Interviewer: What surface does the binder cover?

Designer: A broad, mostly helical face of a MerR family transcriptional regulator from Deinococcus reticulitermitis, with greasy patches bordered by arginines. Every structure and binding outcome here is computed, and none is measured.

Interviewer: The target's sequence is MEAQVGPEFLLGFHGGRPEALEAYREVPALPLGAFAACMGVPKTAVRHYTRLGLISYFKVGRRHLYPTFACMELARVTQLRRLGVGIAELKAQLAREQAHAVANLEALRAAGVDMAAQVPPAREELSRAMQTPPVQAAVQALTAERKDFYARRRAELEAQRDEAERRLHELRALEPGDPDASP

The starting design, a 70-residue minibinder, is SILKRAEKAMEHLRESGGDIDDLFEEAKEIVKHILSFIDDDDDDDDDDDDNEEKIEVLAYELVIYMLLFS

Modelled complex:
């Protein structure tokens, strides 16, 4: 039985070692229908995002199985799509955020927490590593990346609102029998 | 819904400075809910210990994802 790994993040999460991903073959994962129902997202959208490589999956035979952390990936995708972000920009932004996550993983490794190791780190080791300056700096860099993105998206939406308001004003001036009383 | 829980967990981590025990507990609840959507046989009543171990493993994985993306 061959499991196929979806997005490059899953490989990065395991240090780029494909054999580390074999452990996922025995972990519960959801088929497309159950995953879509669980997340409240149409199956067609989940299928679309899967083809685009935006969410992680295992392929067993012809079936796509979604690991539980894929719920976070789909949530992020859905969040950005709700803001009207087009697919091309969405892929670019997710790639930037993924690069920061990889940097965070490398900072964790430098702090003595190797997520690709055969034995998972203890919770206490993880907690200590999260308090180190390199890990804190990596987390802050991702936060800053998101802040920059939201600021640009806010400006775009405000411009669209202002343009719509200008067009409504022009329309009112053209409407018959209801002239603009407010020059 | 799972989307809102996931979003709240990420926000909590950013605001609290990463209280990992609280994050693990929230991740376990998310995992339990997700797993309830797996097609269960009617005779799965003898695997409670295996289910709890699987929940812990999946919760750990989810926490790591949250920490990498927080």
């Amino acid at each position: 039985m061959e499991a196929q790994v979806g997005p490059e993040f899953l490989l990065g999460f395991h240090g780029g070692r494909p054999e580390a991903l074999e452990a996922y073959r025995e972990v519960p994962a959801l088929p497309l229908g159950a995953f879509a129902a669980c997340m409240g997202v149409p199956k067609t959208a989940v299928r679309h995002y899967t083809r685009l490589g935006l969410i992680s999956y295992f392929k067993v035979g012809r079936r796509h199985l979604y690991p539980t952390f894929a719920c976070m990936e789909l949530a992020r995708v859905t969040q950005l799509r709700r803001l009207g972000v087009g697919i091309a920009e969405l892929k670019a932004q997710l790639a930037r955020e993924q690069a920061h996550a990889v940097a965070n993983l490398e900072a964790l490794r430098a702090a003595g927490v190797d997520m690709a190791a055969q034995v998972p780190p203890a919770r206490e080791e993880l907690s200590r590593a999260m308090q180190t300056p390199p890990v804190q700096a990596a987390v802050q860099a991702l936060t800053a990346e998101r802040k920059d993105f939201y600021a640009r998206r806010r400006a775009e939406l405000e411009a669209q609102r202002d343009e719509a308001e200008r067009r409504l004003h022009e329309l009112r001036a053209l409407e018959p029998g209801d002239p603009d009383a407010s020059p | 819904s799972i989307l809102k829980r996931a979003e709240k967990a990420m926000e909590h981590l950013r605001e609290s400075g990463g209280d990992i025990d609280d994050l693990f507990e929230e991740a376990k609840e998310i995992v339990k809910h997700i797993l309830s959507f797996i097609d269960d046989d009617d005779d799965d009543d003898d695997d409670d210990d295996d289910n709890e171990e699987k929940i812990e493993v999946l919760a750990y994985e989810l926490v790591i994802y949250m920490l990498l993306f927080s």

Mutations are always in the binder, and the residues they touch are the target's. Is Ala6→Tyr + Leu35→Asp a gain or a loss?

Designer: A large predicted loss, with no reliable pose. Ala6 rests against Met72 and Leu35 against Pro28. Tyrosine may crowd the first contact, and aspartate brings charge to the nonpolar second.

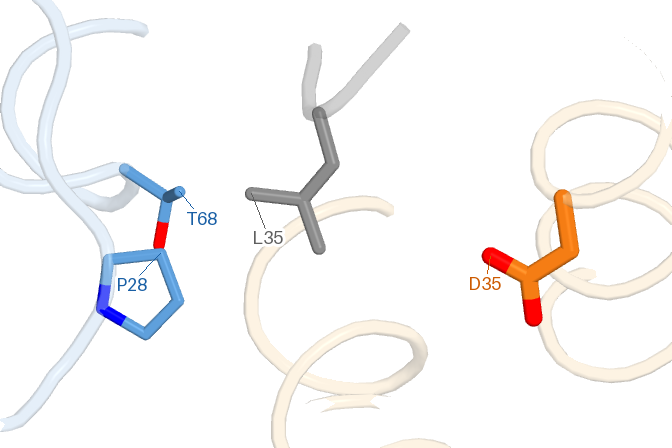
Leu35→Asp on the earlier pose near Pro28 and Thr68, with the old side chain gray, the new orange and target residues blue. In every panel, a dashed line is a polar contact in that particular model; the text goes by what most predictions agree on, which may be fewer bonds.

Interviewer: How does Met10→Phe + Ile20→His + Ile64→Val stack up against the starting design?

Designer: Far behind in the prediction, and its placement is uncertain. Met10 covers Met72, Ile20 meets Leu126 and Ser127, and Ile64 touches Phe13, Met115 and Leu126. Added bulk, added polarity or shorter reach could each be responsible.

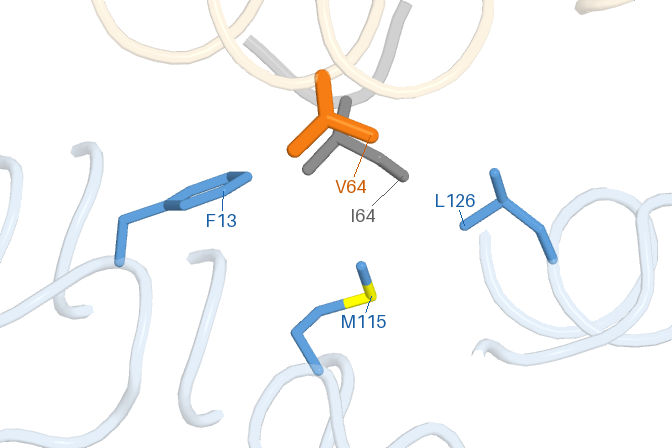
Ile64→Val on the earlier pose, with Phe13, Met115 and Leu126.

Interviewer: What is the impact of Leu3→Met + Asp21→Gly + Glu56→Leu?

Designer: Most likely very negative, with no convincing complex. Leu3 lies against Met39 and Ala75, while Asp21 only grazes Arg123. Leucine cannot keep Glu56's salt bridge to that arginine, and glycine may loosen the binder's second helix.

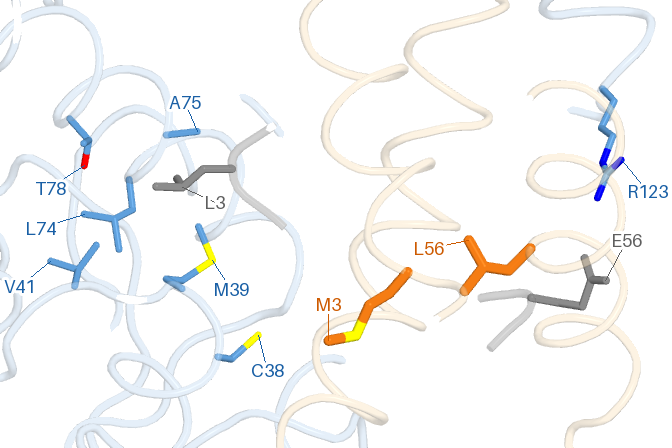
Leu3→Met and Glu56→Leu on the earlier pose, with Met39, Ala75 and Arg123.

Interviewer: How does Phe24→Leu + Tyr65→Val fare?

Designer: Worse, as modelled. Leu24 hardly reaches Arg123, which the phenylalanine leans on. Val65 keeps target Phe69 and Met72 and picks up Phe13, but loses Phe9 and Glu73. The rings probably cover these surfaces better.

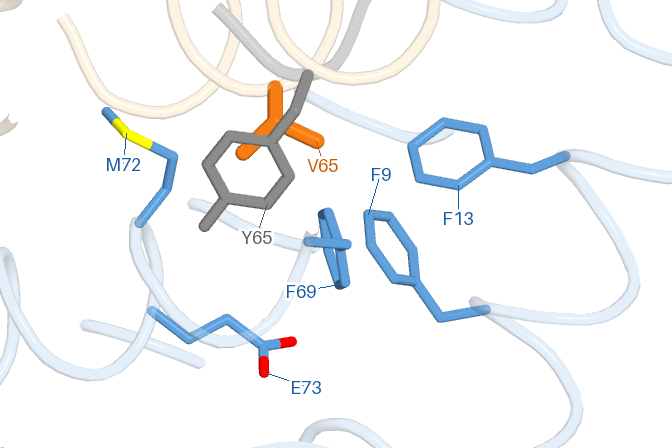
Tyr65→Val among target Phe9, Phe13, Phe69, Met72 and Glu73.

Interviewer: What does Arg14→Gln + Leu68→Val + Ser70→Phe do to affinity?

Designer: It raises predicted affinity greatly, making this variant the current lead. Arg14 sits near the like-charged Arg146, whereas Gln14 touches Gln140 and hydrogen-bonds to Thr143. Val68 trades Phe13 for Ala101, staying by Asn104 and Leu105. Phe70 settles against Met72 and Arg146, where serine makes little contact. Less repulsion and fuller packing plausibly share the credit.

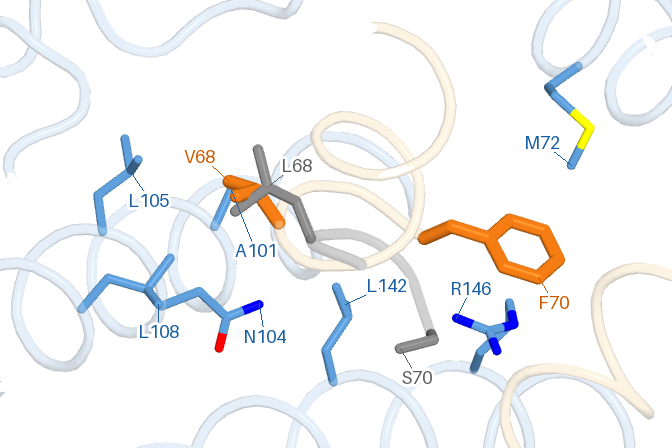
Leu68→Val and Ser70→Phe with Met72, Ala101, Asn104, Leu105 and Arg146.

Interviewer: Tighter or looser after Leu35→Phe + Glu61→Trp?

Designer: Looser, in the model. Phe35 keeps Pro28, but Trp61 gives up glutamate's hydrogen bond to target Tyr24 and its packing against Leu10 and Phe69, meeting His14 and Pro120 instead. The binder shifts, perhaps to accommodate the larger ring.

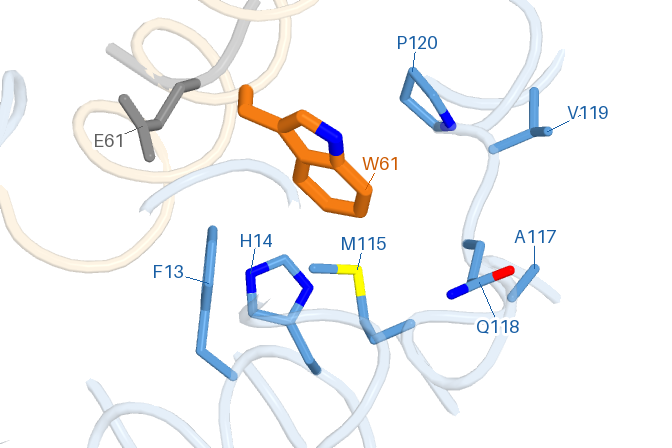
Glu61→Trp near Phe13, His14, Met115 and Pro120.

Interviewer: Gain or loss for Gly17→Met + Phe37→Tyr + Leu62→Tyr?

Designer: Seemingly a heavy loss, without a dependable pose. Gly17's backbone bonds to Gln136 from a loop that may need glycine's flexibility. Phe37 touches Ala37 and Cys38, and Leu62 touches target Phe69, so the new hydroxyls might also land in greasy surroundings.

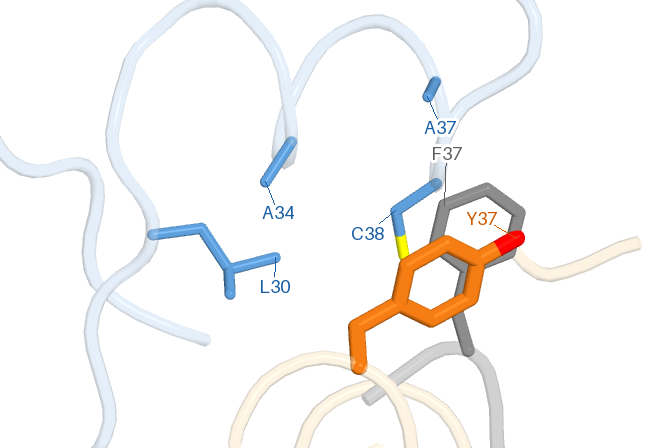
Phe37→Tyr beside Leu30, Ala34, Ala37 and Cys38.

Interviewer: Where does Met10→Ile + Ile34→Tyr stand against the current lead?

Designer: Predicted ahead, so both mutations carry forward. Met10 only brushes Val139, and Ile10 has no lasting contact. Tyr34, in the second helix, keeps isoleucine's Leu30, Cys38 and Cys71, adds Ala29, Pro67 and Thr68, and hydrogen-bonds to the backbones of Leu30 and Tyr66. That makes tyrosine the likelier contributor.

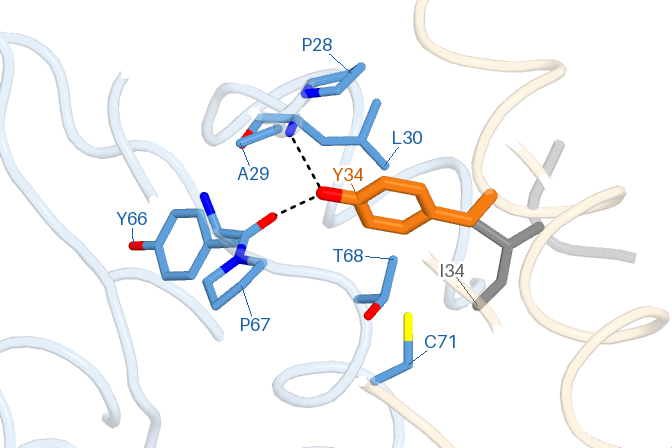
Ile34→Tyr with Ala29, Leu30, Tyr66, Pro67, Thr68 and Cys71.

Interviewer: How would you describe the impact of Phe37→Ala + Lys54→Met?

Designer: Negative, most likely. Alanine retains Leu30 but cannot reach target Ala37 or Cys38, and the binder's Tyr34 also loses Cys38. Met54 finds Pro28 where lysine has no steady partner, apparently too little to replace the ring.

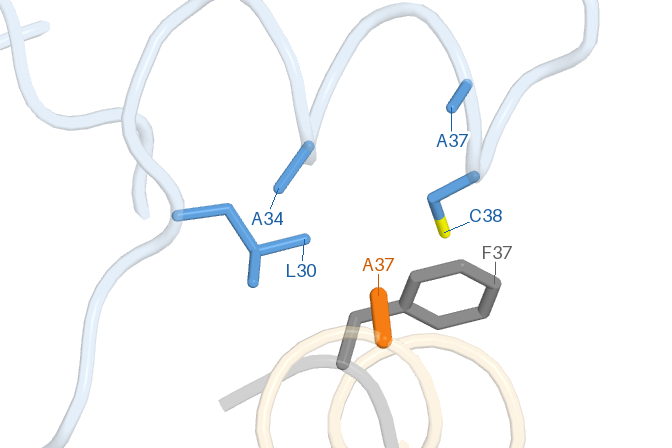
Phe37→Ala facing target Leu30, Ala34, Ala37 and Cys38.

Interviewer: How does the Leu13→Met + Asp21→Ala + Ile64→Lys variant fare?

Designer: It is expected to fare worse. Met13 preserves the Met130 contact, but Ala21 drops the salt bridge Asp21 now makes with Arg123. Lys64 bonds to Met115's backbone while losing Phe13 and Leu126, suggesting that charge suits this greasy pocket poorly.

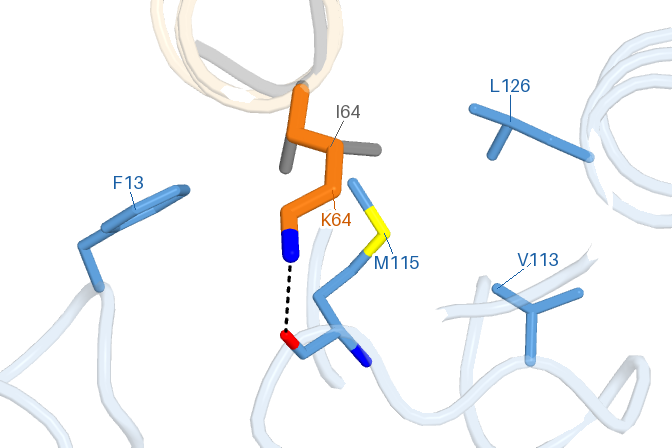
Ile64→Lys among Phe13, Val113, Met115 and Leu126.

Interviewer: What happens to affinity with Tyr60→His + Val68→Ala?

Designer: Computed affinity falls. His60 keeps Pro120 and bonds to Pro121's backbone, but loses tyrosine's packing against Pro121 and Leu126. Ala68 holds Asn104 and Leu105 and lets go of Ala101. Both smaller residues probably leave gaps.

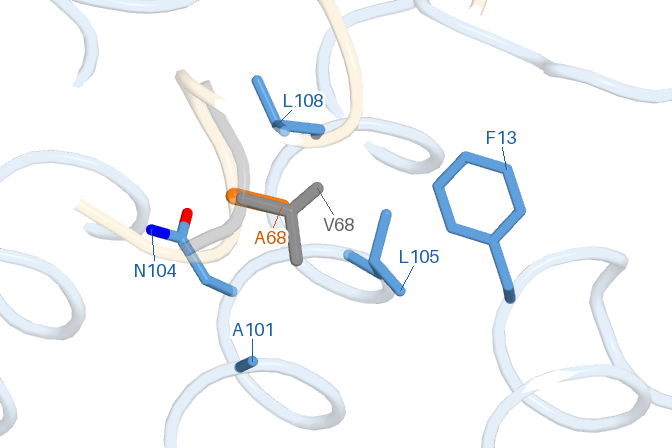
Val68→Ala near Ala101, Asn104 and Leu105.

Interviewer: Tighter or looser with Tyr34→Gly + Met66→Phe + Phe70→Met?

Designer: Predicted to be much looser. Gly34 forfeits both hydrogen bonds and nearly all of tyrosine's packing. Phe66 keeps methionine's contact with Met72, but Met70 only skims that residue. The emptied site at 34 is my main suspect.

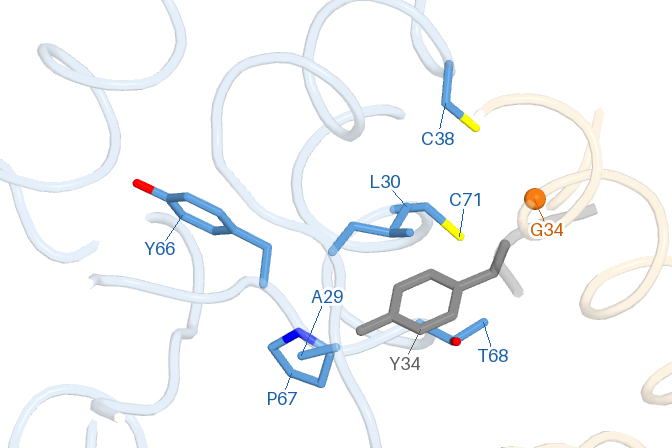
Tyr34→Gly with Leu30, Cys38, Tyr66, Pro67, Thr68 and Cys71.

Interviewer: Is Ile2→Phe + Tyr34→Phe + Ile38→Leu a gain or a loss?

Designer: Seemingly a loss. Phe2 adds Met39 to its contacts, while Leu38 loses Ala29. Phe34 retains most of the packing but lacks the bonds to the Leu30 and Tyr66 backbones. This suggests the hydroxyl matters, although the variant doesn't isolate it.

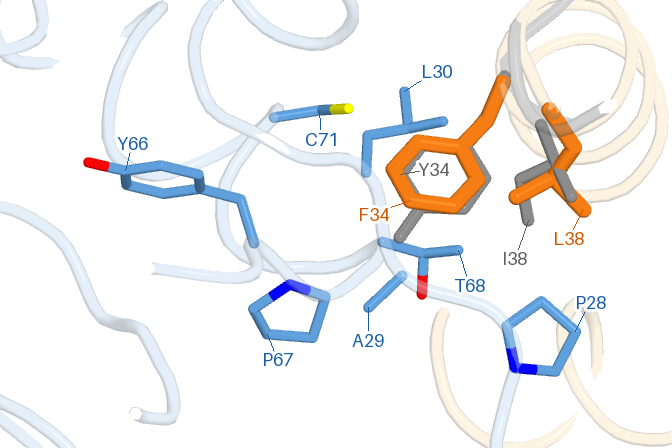
Tyr34→Phe and Ile38→Leu with Pro28, Ala29, Leu30 and Tyr66.

Interviewer: How does Gly18→Leu + Val68→Tyr + Phe69→Met stack up?

Designer: Far behind, as computed, with no settled pose. Gly18's backbone bonds to Ser127, and the binder's Phe69 nestles against Phe9, Gln98 and Ala101. Leucine could strain the loop, methionine lacks the flat ring, and tyrosine may overfill valine's place by Ala101 and Leu105.

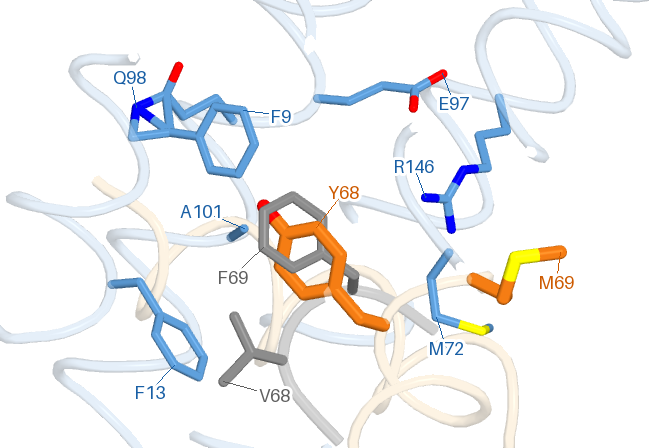
Val68→Tyr and Phe69→Met on the earlier pose, with Phe9, Phe13, Gln98 and Ala101.

Interviewer: And the impact of Phe24→His + Leu58→Phe + Phe69→Val?

Designer: Most likely strongly negative, with no trustworthy placement. Phe24 covers Arg123 and Leu126, and Leu58 meets Val27 and Thr68. Histidine is more polar, phenylalanine is bulkier, and Val69 may fall short of Phe9. The contacts cannot single out a cause.

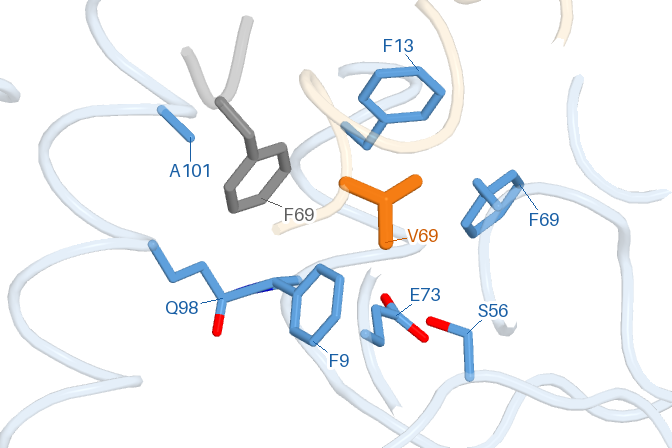
Phe69→Val on the earlier pose, near Phe9, Gln98 and Ala101.

Interviewer: How does Gln14→Leu + Glu56→Tyr + Ile64→Tyr fare against the current lead?

Designer: Better in the prediction, and it takes over as the current lead. Gln14 by now only grazes Val139, whereas Leu14 lies against Val139, Gln140 and Thr143. Tyr56 turns a faint touch on Arg123 into packing and a bond to its backbone. Tyr64 keeps Phe13 and Met115 and trades Leu126 for Leu105, Leu108 and Val113, apparently filling that pocket more fully. The binder's Glu7 and Glu11 also gain salt bridges to Arg146 and Lys147, respectively.

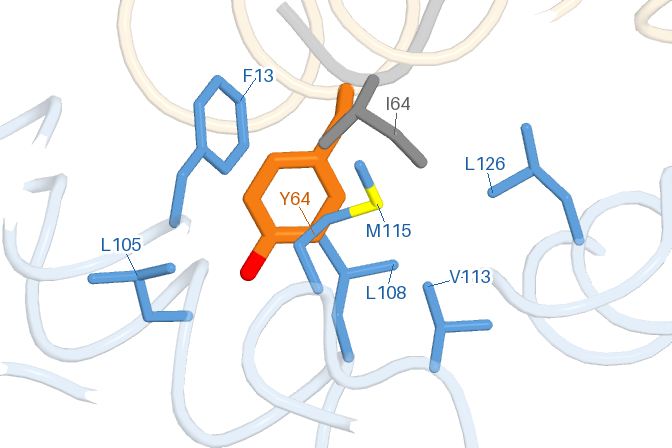
Ile64→Tyr among Phe13, Leu105, Leu108, Val113 and Met115.

Interviewer: What does Leu14→Gln + Tyr60→Arg + Glu61→Phe do to affinity?

Designer: It sharply reduces predicted affinity, leaving the pose unresolved. Gln14 is tolerated in earlier leads, so I suspect the others. Arginine brings charge where Tyr60 meets Met115, Pro121 and Leu126, and phenylalanine may crowd Glu61's place beside Phe13.

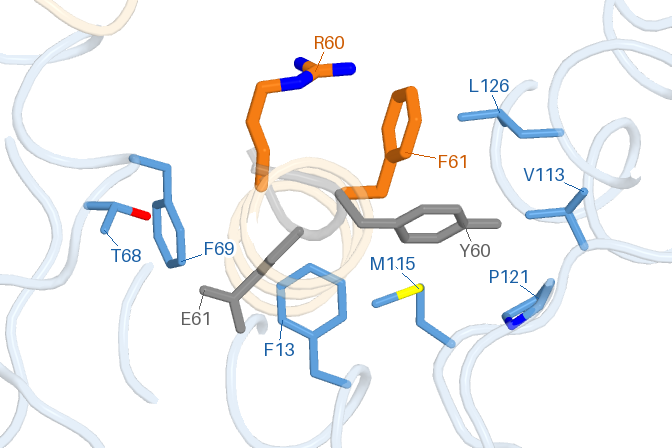
Tyr60→Arg and Glu61→Phe on the earlier pose, with Phe13, Met115, Pro121 and Leu126.

Interviewer: Which design comes out best?

Designer: The one carrying Met10→Ile + Arg14→Leu + Ile34→Tyr + Glu56→Tyr + Ile64→Tyr + Leu68→Val + Ser70→Phe. It is predicted to bind far better than the start, with a confidently modelled interface.

Its sequence is SILKRAEKAIEHLLESGGDIDDLFEEAKEIVKHYLSFIDDDDDDDDDDDDNEEKIYVLAYELVYYMLVFF

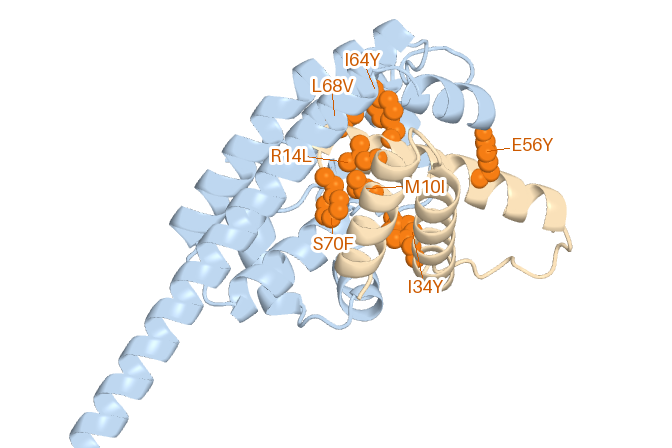
The final complex, with the target pale blue, the binder pale orange and side chains that differ from the start as orange spheres.

Interviewer: What does this target want from a binder?

Designer: The predictions favor a largely aromatic third helix and tail, with Tyr60 by Pro121, Tyr64 in the pocket by Leu105 and Met115, Tyr65 against target Phe69, the binder's own Phe69 against Phe9, and Phe70 against Met72. Position 68 seems to suit a compact branched residue such as valine.

In the second helix, they favor Tyr34 for both packing and backbone hydrogen bonds, with Phe37 over Cys38. Arg123 takes rings at binder positions 24 and 56 and an acid at 21. Near Arg146 and Lys147, they favor an uncharged residue at 14 and acids at 7 and 11.

They disfavor shrinking the interface rings, putting charge at 35, 60 or 64, placing large rings at 61 or 68, and replacing the loop glycines. Because the mutations come in groups, each single-position preference remains an inference.